Interviewer: The target is an SLH domain-containing protein from Firmicutes bacterium CAG:137.

Target sequence: MTGTTFCPDEAVTREQAATFLYRYVTEYLGLTPEQSGDLSGYSDSARISAYAREAVAWAVSESFLEGYGDGTLRPRANLTRAQMAKFLTILAQDF

Starting nanobody, numbered sequentially along the chain: QVQLQESGGGLVQAGGSLRLSCAASGRTLFIRAMGWFRQAPGKEREFVAAVRWFTGDTYNADSVKGRFTISRDNAKNTVSLQMNSLKPEDTAVYYCAAARVSTREPEDYLYWGQGTQVTVSS

Predicted starting complex, target first:
């Protein structure tokens, strides 16, 4: 099995969504994104899973993922319905 | 269908300055990076500098760091390249380019201008 259907019934975290988009860009589209900048300004950047660090940094640098007004990224929080809609729109229209 | 139009090239003495400009028109909603490449005779096209379109963050080649500054005007869909302390080695055709992802790889850029010649005399 090589393909995975994105299943909206299962919770998807913000860092998982960033990772999926990053793999879409790098693996499916074959593009080479510029290495992303510093996330030290977010108080919870240490909570980003190791597998997702590069993707989250990239997603923030491109405004695919936005931080919250309290200075957090909330990488392990589940996507809200509004955030899921933005994610799917990016996949359908930005590439 | 993005059209890119460069301006500002020319002849300048070593140590001098030039400012290049590039305007984008058409369906620009999908652009995530805009920037500059250059190509000297007999050499490969090389990355100079670019801006991440929505965040405004910039990145540049080590060879021009501290001398060239890229800036963006969102309201006019333009980028500018301020080139200071120019050297004869900066002589090249400069190309504006745009991509769907921020990148340094020329093959990842989809849209290209016609190029503008920059010549730095010694």
């Amino acid at each position: 099995m090589t393909g995975t259907t994105f299943c909206p019934d299962e919770a998807v975290t913000r860092e998982q969504a960033a990772t999926f988009l990053y793999r879409y860009v790098t693996e499916y589209l074959g593009l080479t994104p510029e290495q992303s900048g510093d996330l030290s300004g977010y108080s919870d950047s240490a909570r980003i899973s190791a597998y997702a660090r590069e993707a989250v940094a990239w997603a923030v640098s491109e405004s695919f993922l936005e931080g919250y007004g309290d200075g957090t990224l909330r990488p392990r929080a589940n996507l809200t319905r509004a955030q899921m809609a933005k994610f799917l729109t990016i996949l359908a229209q930005d590439f | 269908q993005v059209q890119l139009q460069e301006s500002g090239g020319g002849l300048v003495q070593a140590g001098g300055s030039l400012r290049l400009s590039c305007a984008a028109s058409g369906r620009t909603l999908f652009i995530r990076a805009m920037g500059w490449f250059r190509q000297a005779p007999g050499k490969e096209r090389e990355f100079v500098a670019a801006v991440r379109w929505f965040t405004g963050d910039t990145y540049n080649a080590d060879s021009v760091k501290g001398r060239f500054t890229i800036s963006r005007d969102n309201a006019k869909n333009t980028v500018s390249l301020q080139m200071n302390s120019l050297k004869p080695e900066d002589t090249a055709v400069y190309y504006c380019a745009a991509a769907r992802v921020s990148t340094r790889e020329p093959e990842d850029y989809l849209y290209w201008g016609q190029g503008t010649q920059v010549t730095v005399s010694s």

Every structure and binding effect we discuss is predicted by computation rather than measured.

The first candidate carries F30→T/S102→K. How does it fare?

Designer: It is predicted to bind far worse, so the starting design remains the current lead. There, F30 in CDR1 rests against target Q93 and D94, while S102 in CDR3 hydrogen-bonds to target E62 and pairs backbone to backbone with E34. The candidate has no reliable bound structure. Lysine may crowd serine's site, but either edit could be responsible.

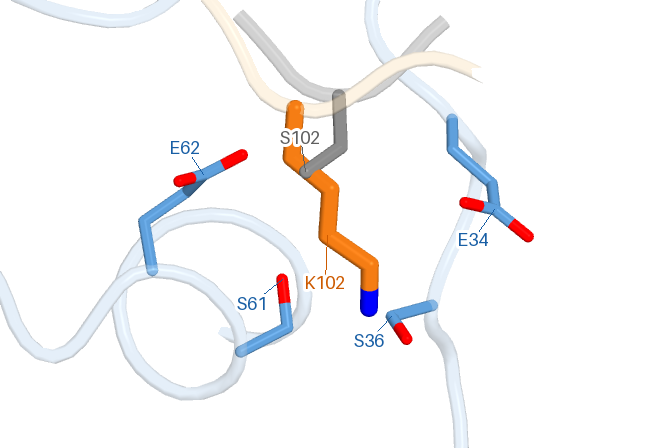
S102→K near target E34 and E62, with the old side chain gray, the new one orange and target residues blue. Throughout, dashed lines are the polar contacts of just the one model drawn; the text goes by what most predictions agree on, which may be fewer bonds.

Interviewer: What about R52→E/T55→L, in CDR2?

Designer: This pair is predicted to impair binding severely. The binder's R52 forms a salt bridge with target E62 and hydrogen-bonds to S61 and the backbone of E34 and Q35; its T55 bonds to the S61 backbone. No convincing complex emerges. Glutamate probably repels this acidic patch, and leucine lacks threonine's hydroxyl.

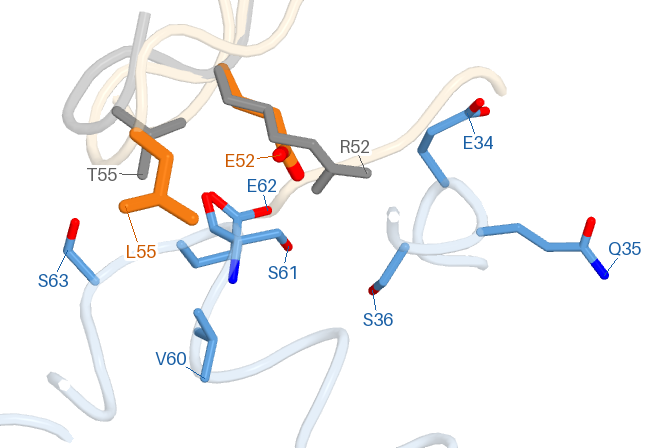
R52→E/T55→L, overlaid on the earlier pose, near target E34, S61 and E62.

Interviewer: And F30→W?

Designer: It is predicted to bind better and becomes the current lead. Tryptophan lies against target D94, giving up phenylalanine's contact with Q93. In CDR3, the binder's R100 now meets target F95, and its V101 meets V25. The benefit may come from those contacts rather than the larger ring itself.

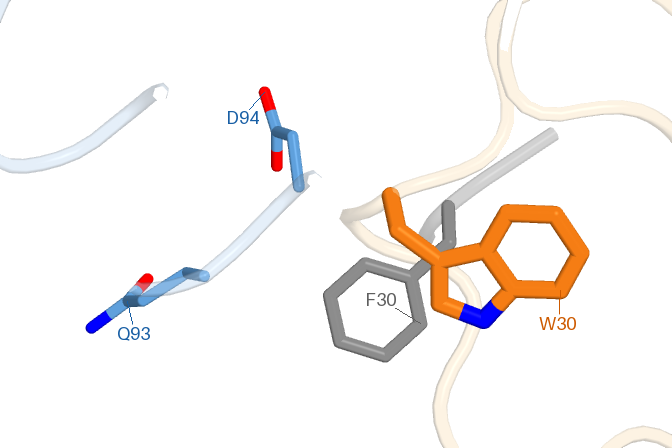
F30→W beside target Q93 and D94.

Interviewer: What does R52→K do?

Designer: It comes out far behind in the prediction, with no dependable placement on the target. Lysine keeps the positive charge, but arginine's broad guanidinium group can bond to several partners at once. I infer that charge alone is insufficient beside target E34, Q35, S61 and E62.

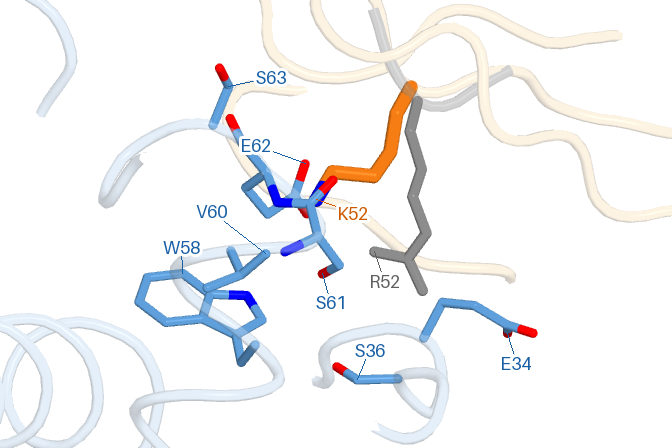
R52→K, superimposed on the earlier pose, near target E34, S61 and E62.

Interviewer: And R52→Y?

Designer: Tyrosine is predicted to bind much more weakly. It hydrogen-bonds to target E34 and leans on Q35, but arginine's salt bridge to E62 and its S61 contacts disappear. The binder's Y59 also leaves target E34, and its V101 leaves V25. New bonds to Q35 from binder T55 and S102 apparently cannot compensate.

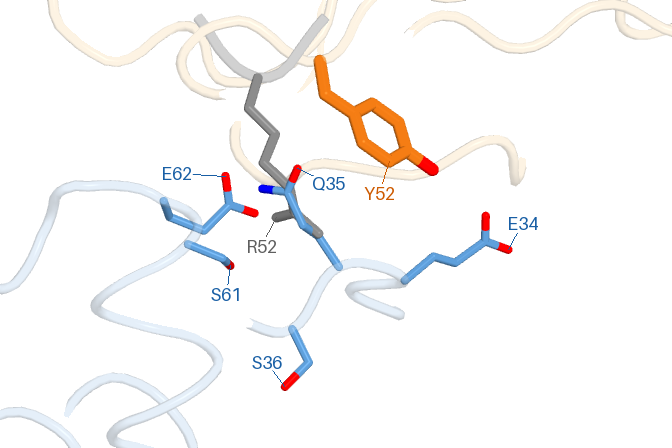
R52→Y among target E34, Q35, S61 and E62.

Interviewer: How does T103→L/E105→R in CDR3 compare?

Designer: The prediction puts it far behind. The binder's T103 hydrogen-bonds to the target's T32 backbone, whereas leucine only grazes that loop. R105 keeps glutamate's contact with T32 and adds bonds to it and the G30 backbone. However, binder V101 loses target V25 and L31 while gaining F64. Those losses may outweigh the new bonds.

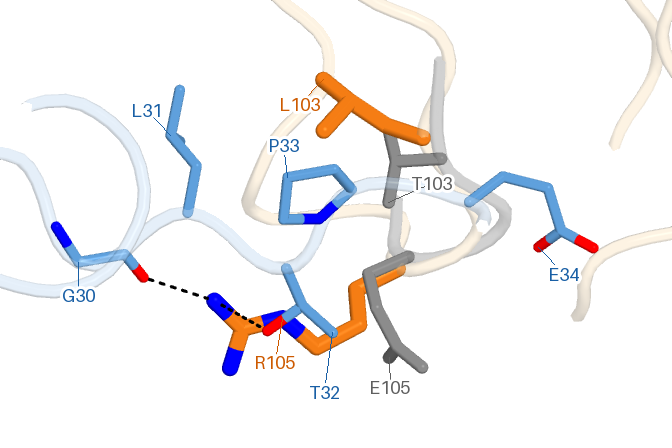
T103→L/E105→R along target G30 to E34.

Interviewer: What happens with R104→H/D108→M?

Designer: Binding is predicted to be far worse, and the complex is uncertain. In the current lead, R104 forms a salt bridge with target E34, and D108 touches L31 and bonds to the T32 backbone. Histidine, shorter and mostly neutral, probably replaces that bridge poorly, though methionine's part is unresolved.

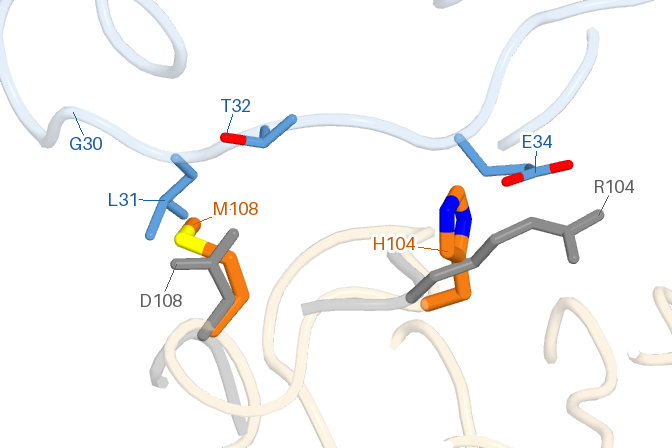
R104→H/D108→M, laid over the earlier pose, near target L31, T32 and E34.

Interviewer: And the binder edits L29→I/R52→P?

Designer: They are predicted to impair binding greatly, leaving no trustworthy pose. The binder's L29, in CDR1, only brushes target D94. Proline is the likelier cause, since it cannot supply arginine's hydrogen bonds or its bridge to target E62, and it constrains the backbone.

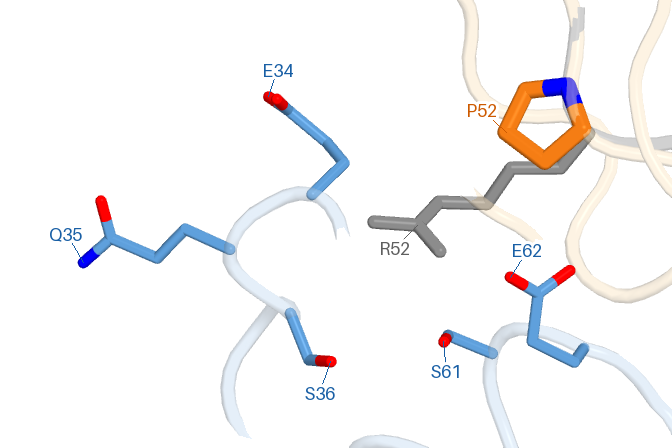
R52→P, placed on the earlier pose, near target E34, S61 and E62.

Interviewer: What about L29→S/W30→T?

Designer: This candidate is predicted to bind more tightly and becomes the current lead. Serine skims target D94 as leucine does, and threonine trades tryptophan's packing on D94 for a faint touch on Q93 and D94. The contacts don't explain the gain. Since threonine is acceptable here, S102→K looks the likelier problem in the first candidate.

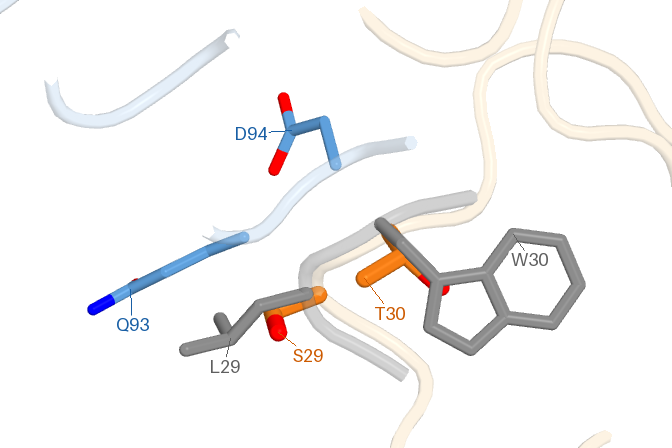
L29→S/W30→T near target Q93 and D94.

Interviewer: Where does R32→V/S102→Y land?

Designer: Far behind in the prediction, without a credible complex. The binder's R32, in CDR1, lies against target F64 and forms a salt bridge with D94, which valine cannot make. Tyrosine may also be too bulky where serine bonds to target E34 and E62.

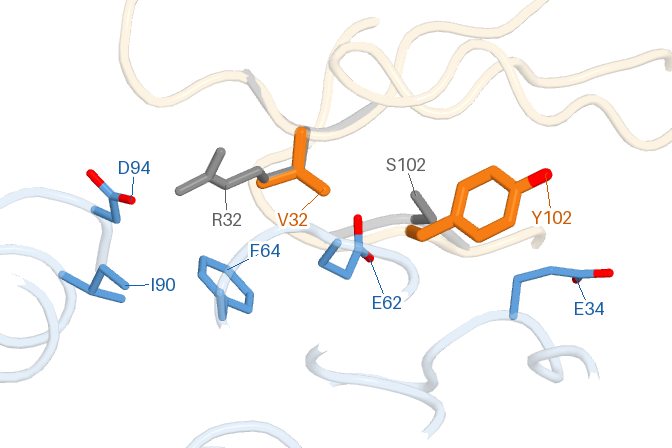
R32→V/S102→Y, overlaid on the earlier pose, near target E34, E62, F64 and D94.

Interviewer: And T30→L/R52→K?

Designer: It is predicted to bind far more weakly. Leucine loses threonine's light touch on the target. Lysine keeps the contacts with target S61 and E62 but lacks arginine's bonds to the E34 and Q35 backbone. Binder R32 also loses its bridge to target D94, and binder V101 leaves V25 and F95. Preserving the E62 bridge seems insufficient.

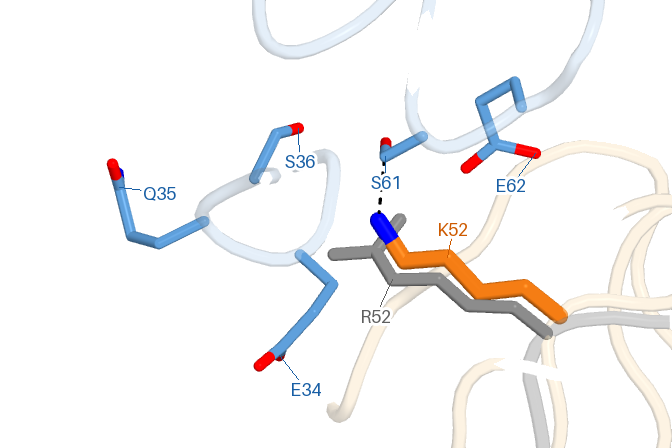
R52→K beside target E34, Q35, S61 and E62.

Interviewer: How about V101→K/D108→F?

Designer: The pair is predicted to bind much worse, with no settled position on the target. The binder's V101 nestles among target V25, L31 and F95, a hydrophobic patch where burying a charge would be costly. Phenylalanine also removes aspartate's bond to the target's T32 backbone, so this candidate cannot separate the causes.

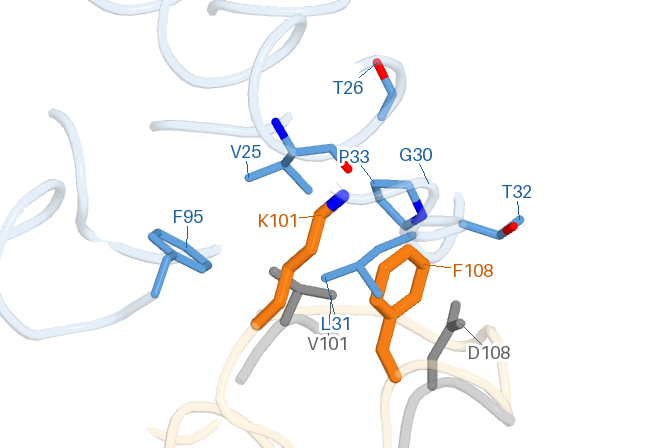
V101→K/D108→F, laid over the earlier pose, near target V25, L31, T32 and F95.

Interviewer: What does V101→Y do alone?

Designer: It is predicted to impair binding sharply, again without a reliable complex. Tyrosine is much larger than valine and carries a hydroxyl. Taken with lysine, it suggests that the space among target V25, L31 and F95 suits a compact, nonpolar side chain.

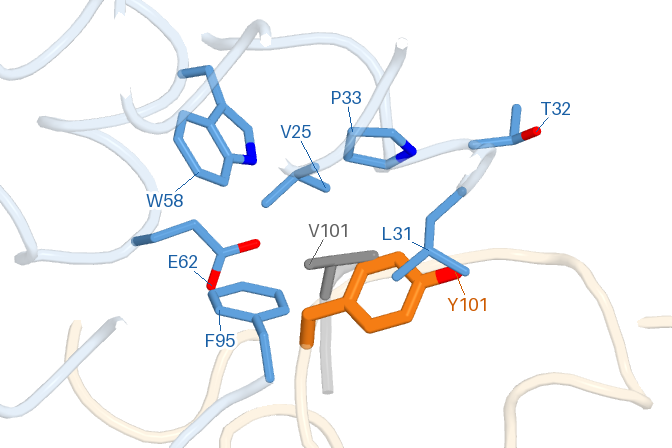
V101→Y among target V25, L31, W58 and F95.

Interviewer: And R100→K/D108→F?

Designer: This one is predicted to improve binding, and both edits enter the current lead. Where R100 lies on target F95, lysine lies on Q93 and bonds to the D94 backbone. F108 gives up aspartate's T32 bond but spreads across target L29, G30 and L31, a largely nonpolar surface that should suit a ring. Binder V101 gains target W58 and F64, while binder R32 swaps its D94 bridge for a bond to the S63 backbone. Neither edit can take sole credit, but F108's presence here points to V101→K as the earlier difficulty.

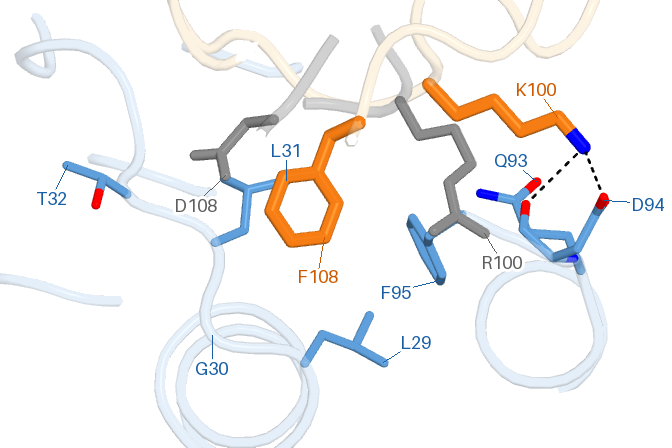
R100→K/D108→F near target L29 to T32 and Q93 to F95.

Interviewer: What about R52→A/Y59→Q?

Designer: It comes out far behind in the prediction, and its placement is uncertain. Alanine cannot reproduce arginine's bonds to target E34, Q35 and E62, and glutamine removes the CDR2 ring resting on E34. Given the other edits at position 52, losing arginine may be explanation enough.

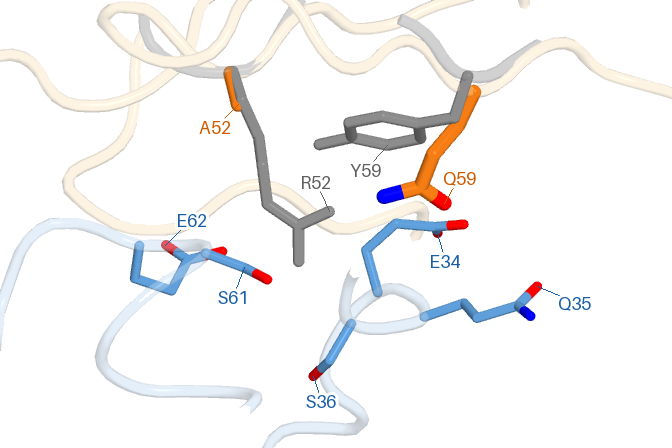
R52→A/Y59→Q, superimposed on the earlier pose, near target E34, Q35 and E62.

Interviewer: And R52→K/L110→Y?

Designer: It is predicted to bind worse. Lysine holds target E62 and Q35 and bonds to S61, but misses the E34 backbone. In CDR3, L110 packs against target D94 and F95; tyrosine keeps F95 and bonds to its backbone, but loses D94. Binder R32 loses its S63 bond, and F108 slips off target L29. Lysine is a plausible cause, though tyrosine may contribute.

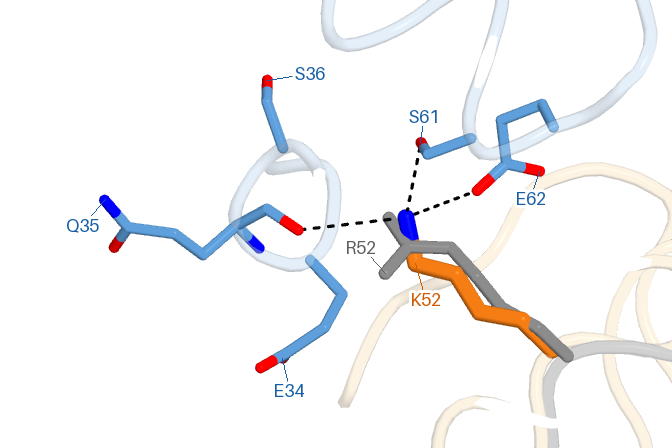
R52→K near target E34, Q35, S61 and E62.

Interviewer: How does R32→N/L110→W do?

Designer: It is predicted to bind more weakly. Asparagine retains arginine's bond to the target's E62 backbone but loses the S63 bond and the packing on E62 and F64. Tryptophan keeps leucine's contacts with target D94 and F95 and adds a bond to the F95 backbone. Asparagine's shorter reach may cost more than that provides.

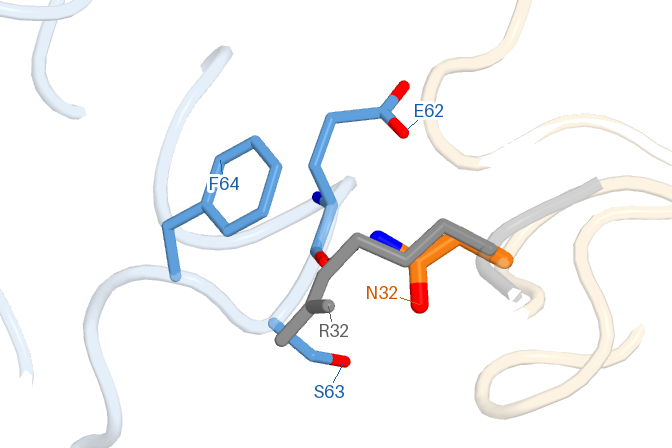
R32→N beside target E62, S63 and F64.

Interviewer: And S102→K/T103→L?

Designer: These edits are predicted to impair binding heavily, yielding no convincing complex. The binder's S102 links target E34 and E62, and its T103 touches L31 and bonds to the T32 backbone. Both replacements are larger and lack a hydroxyl, so they probably disturb this close fit.

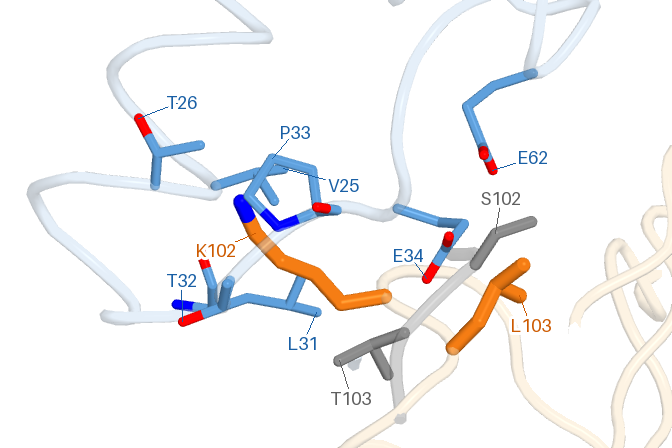
S102→K/T103→L, overlaid on the earlier pose, near target L31, T32, E34 and E62.

Interviewer: Which design is best overall?

Designer: The current lead, carrying L29→S/F30→T/R100→K/D108→F relative to the start. It is predicted to bind far better than the starting nanobody, with a confidently modelled interface.

Final sequence: QVQLQESGGGLVQAGGSLRLSCAASGRTSTIRAMGWFRQAPGKEREFVAAVRWFTGDTYNADSVKGRFTISRDNAKNTVSLQMNSLKPEDTAVYYCAAAKVSTREPEFYLYWGQGTQVTVSS

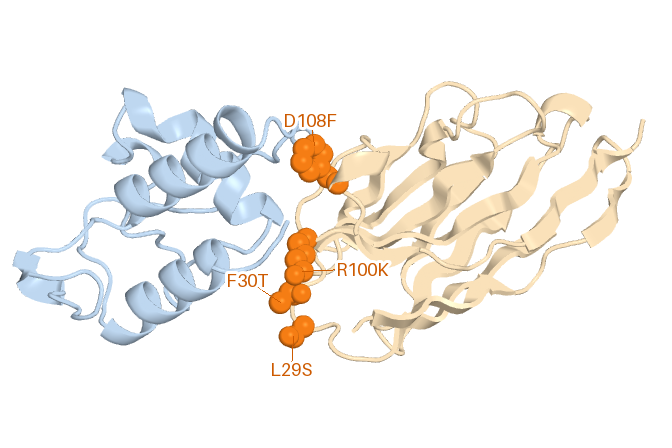
The whole final complex, with the target pale blue, the binder pale orange and side chains that differ from the start as orange spheres.

Interviewer: What does this target want from a binder?

Designer: Around the target's acidic E34 and E62, the predictions favor arginine at binder position 52, with its salt bridge and bonds to the target backbone. Every candidate replacing it is predicted to bind worse, even with lysine. They also favor keeping R32 against target E62 to F64, R104 beside E34, and the small, polar S102 and T103 along T32 to E34, although that evidence comes from paired edits.

On the hydrophobic side, they favor compact V101 among target L31, W58, F64 and F95, with L110 against F95. They favor F108 over target L29 to L31 in combination with K100 beside Q93 and D94. Binder positions 29 and 30 are peripheral and accept small polar residues. The predictions argue against bulk or charge at 101, large side chains at 102 and 103, and anything but arginine among the residues tried at 52.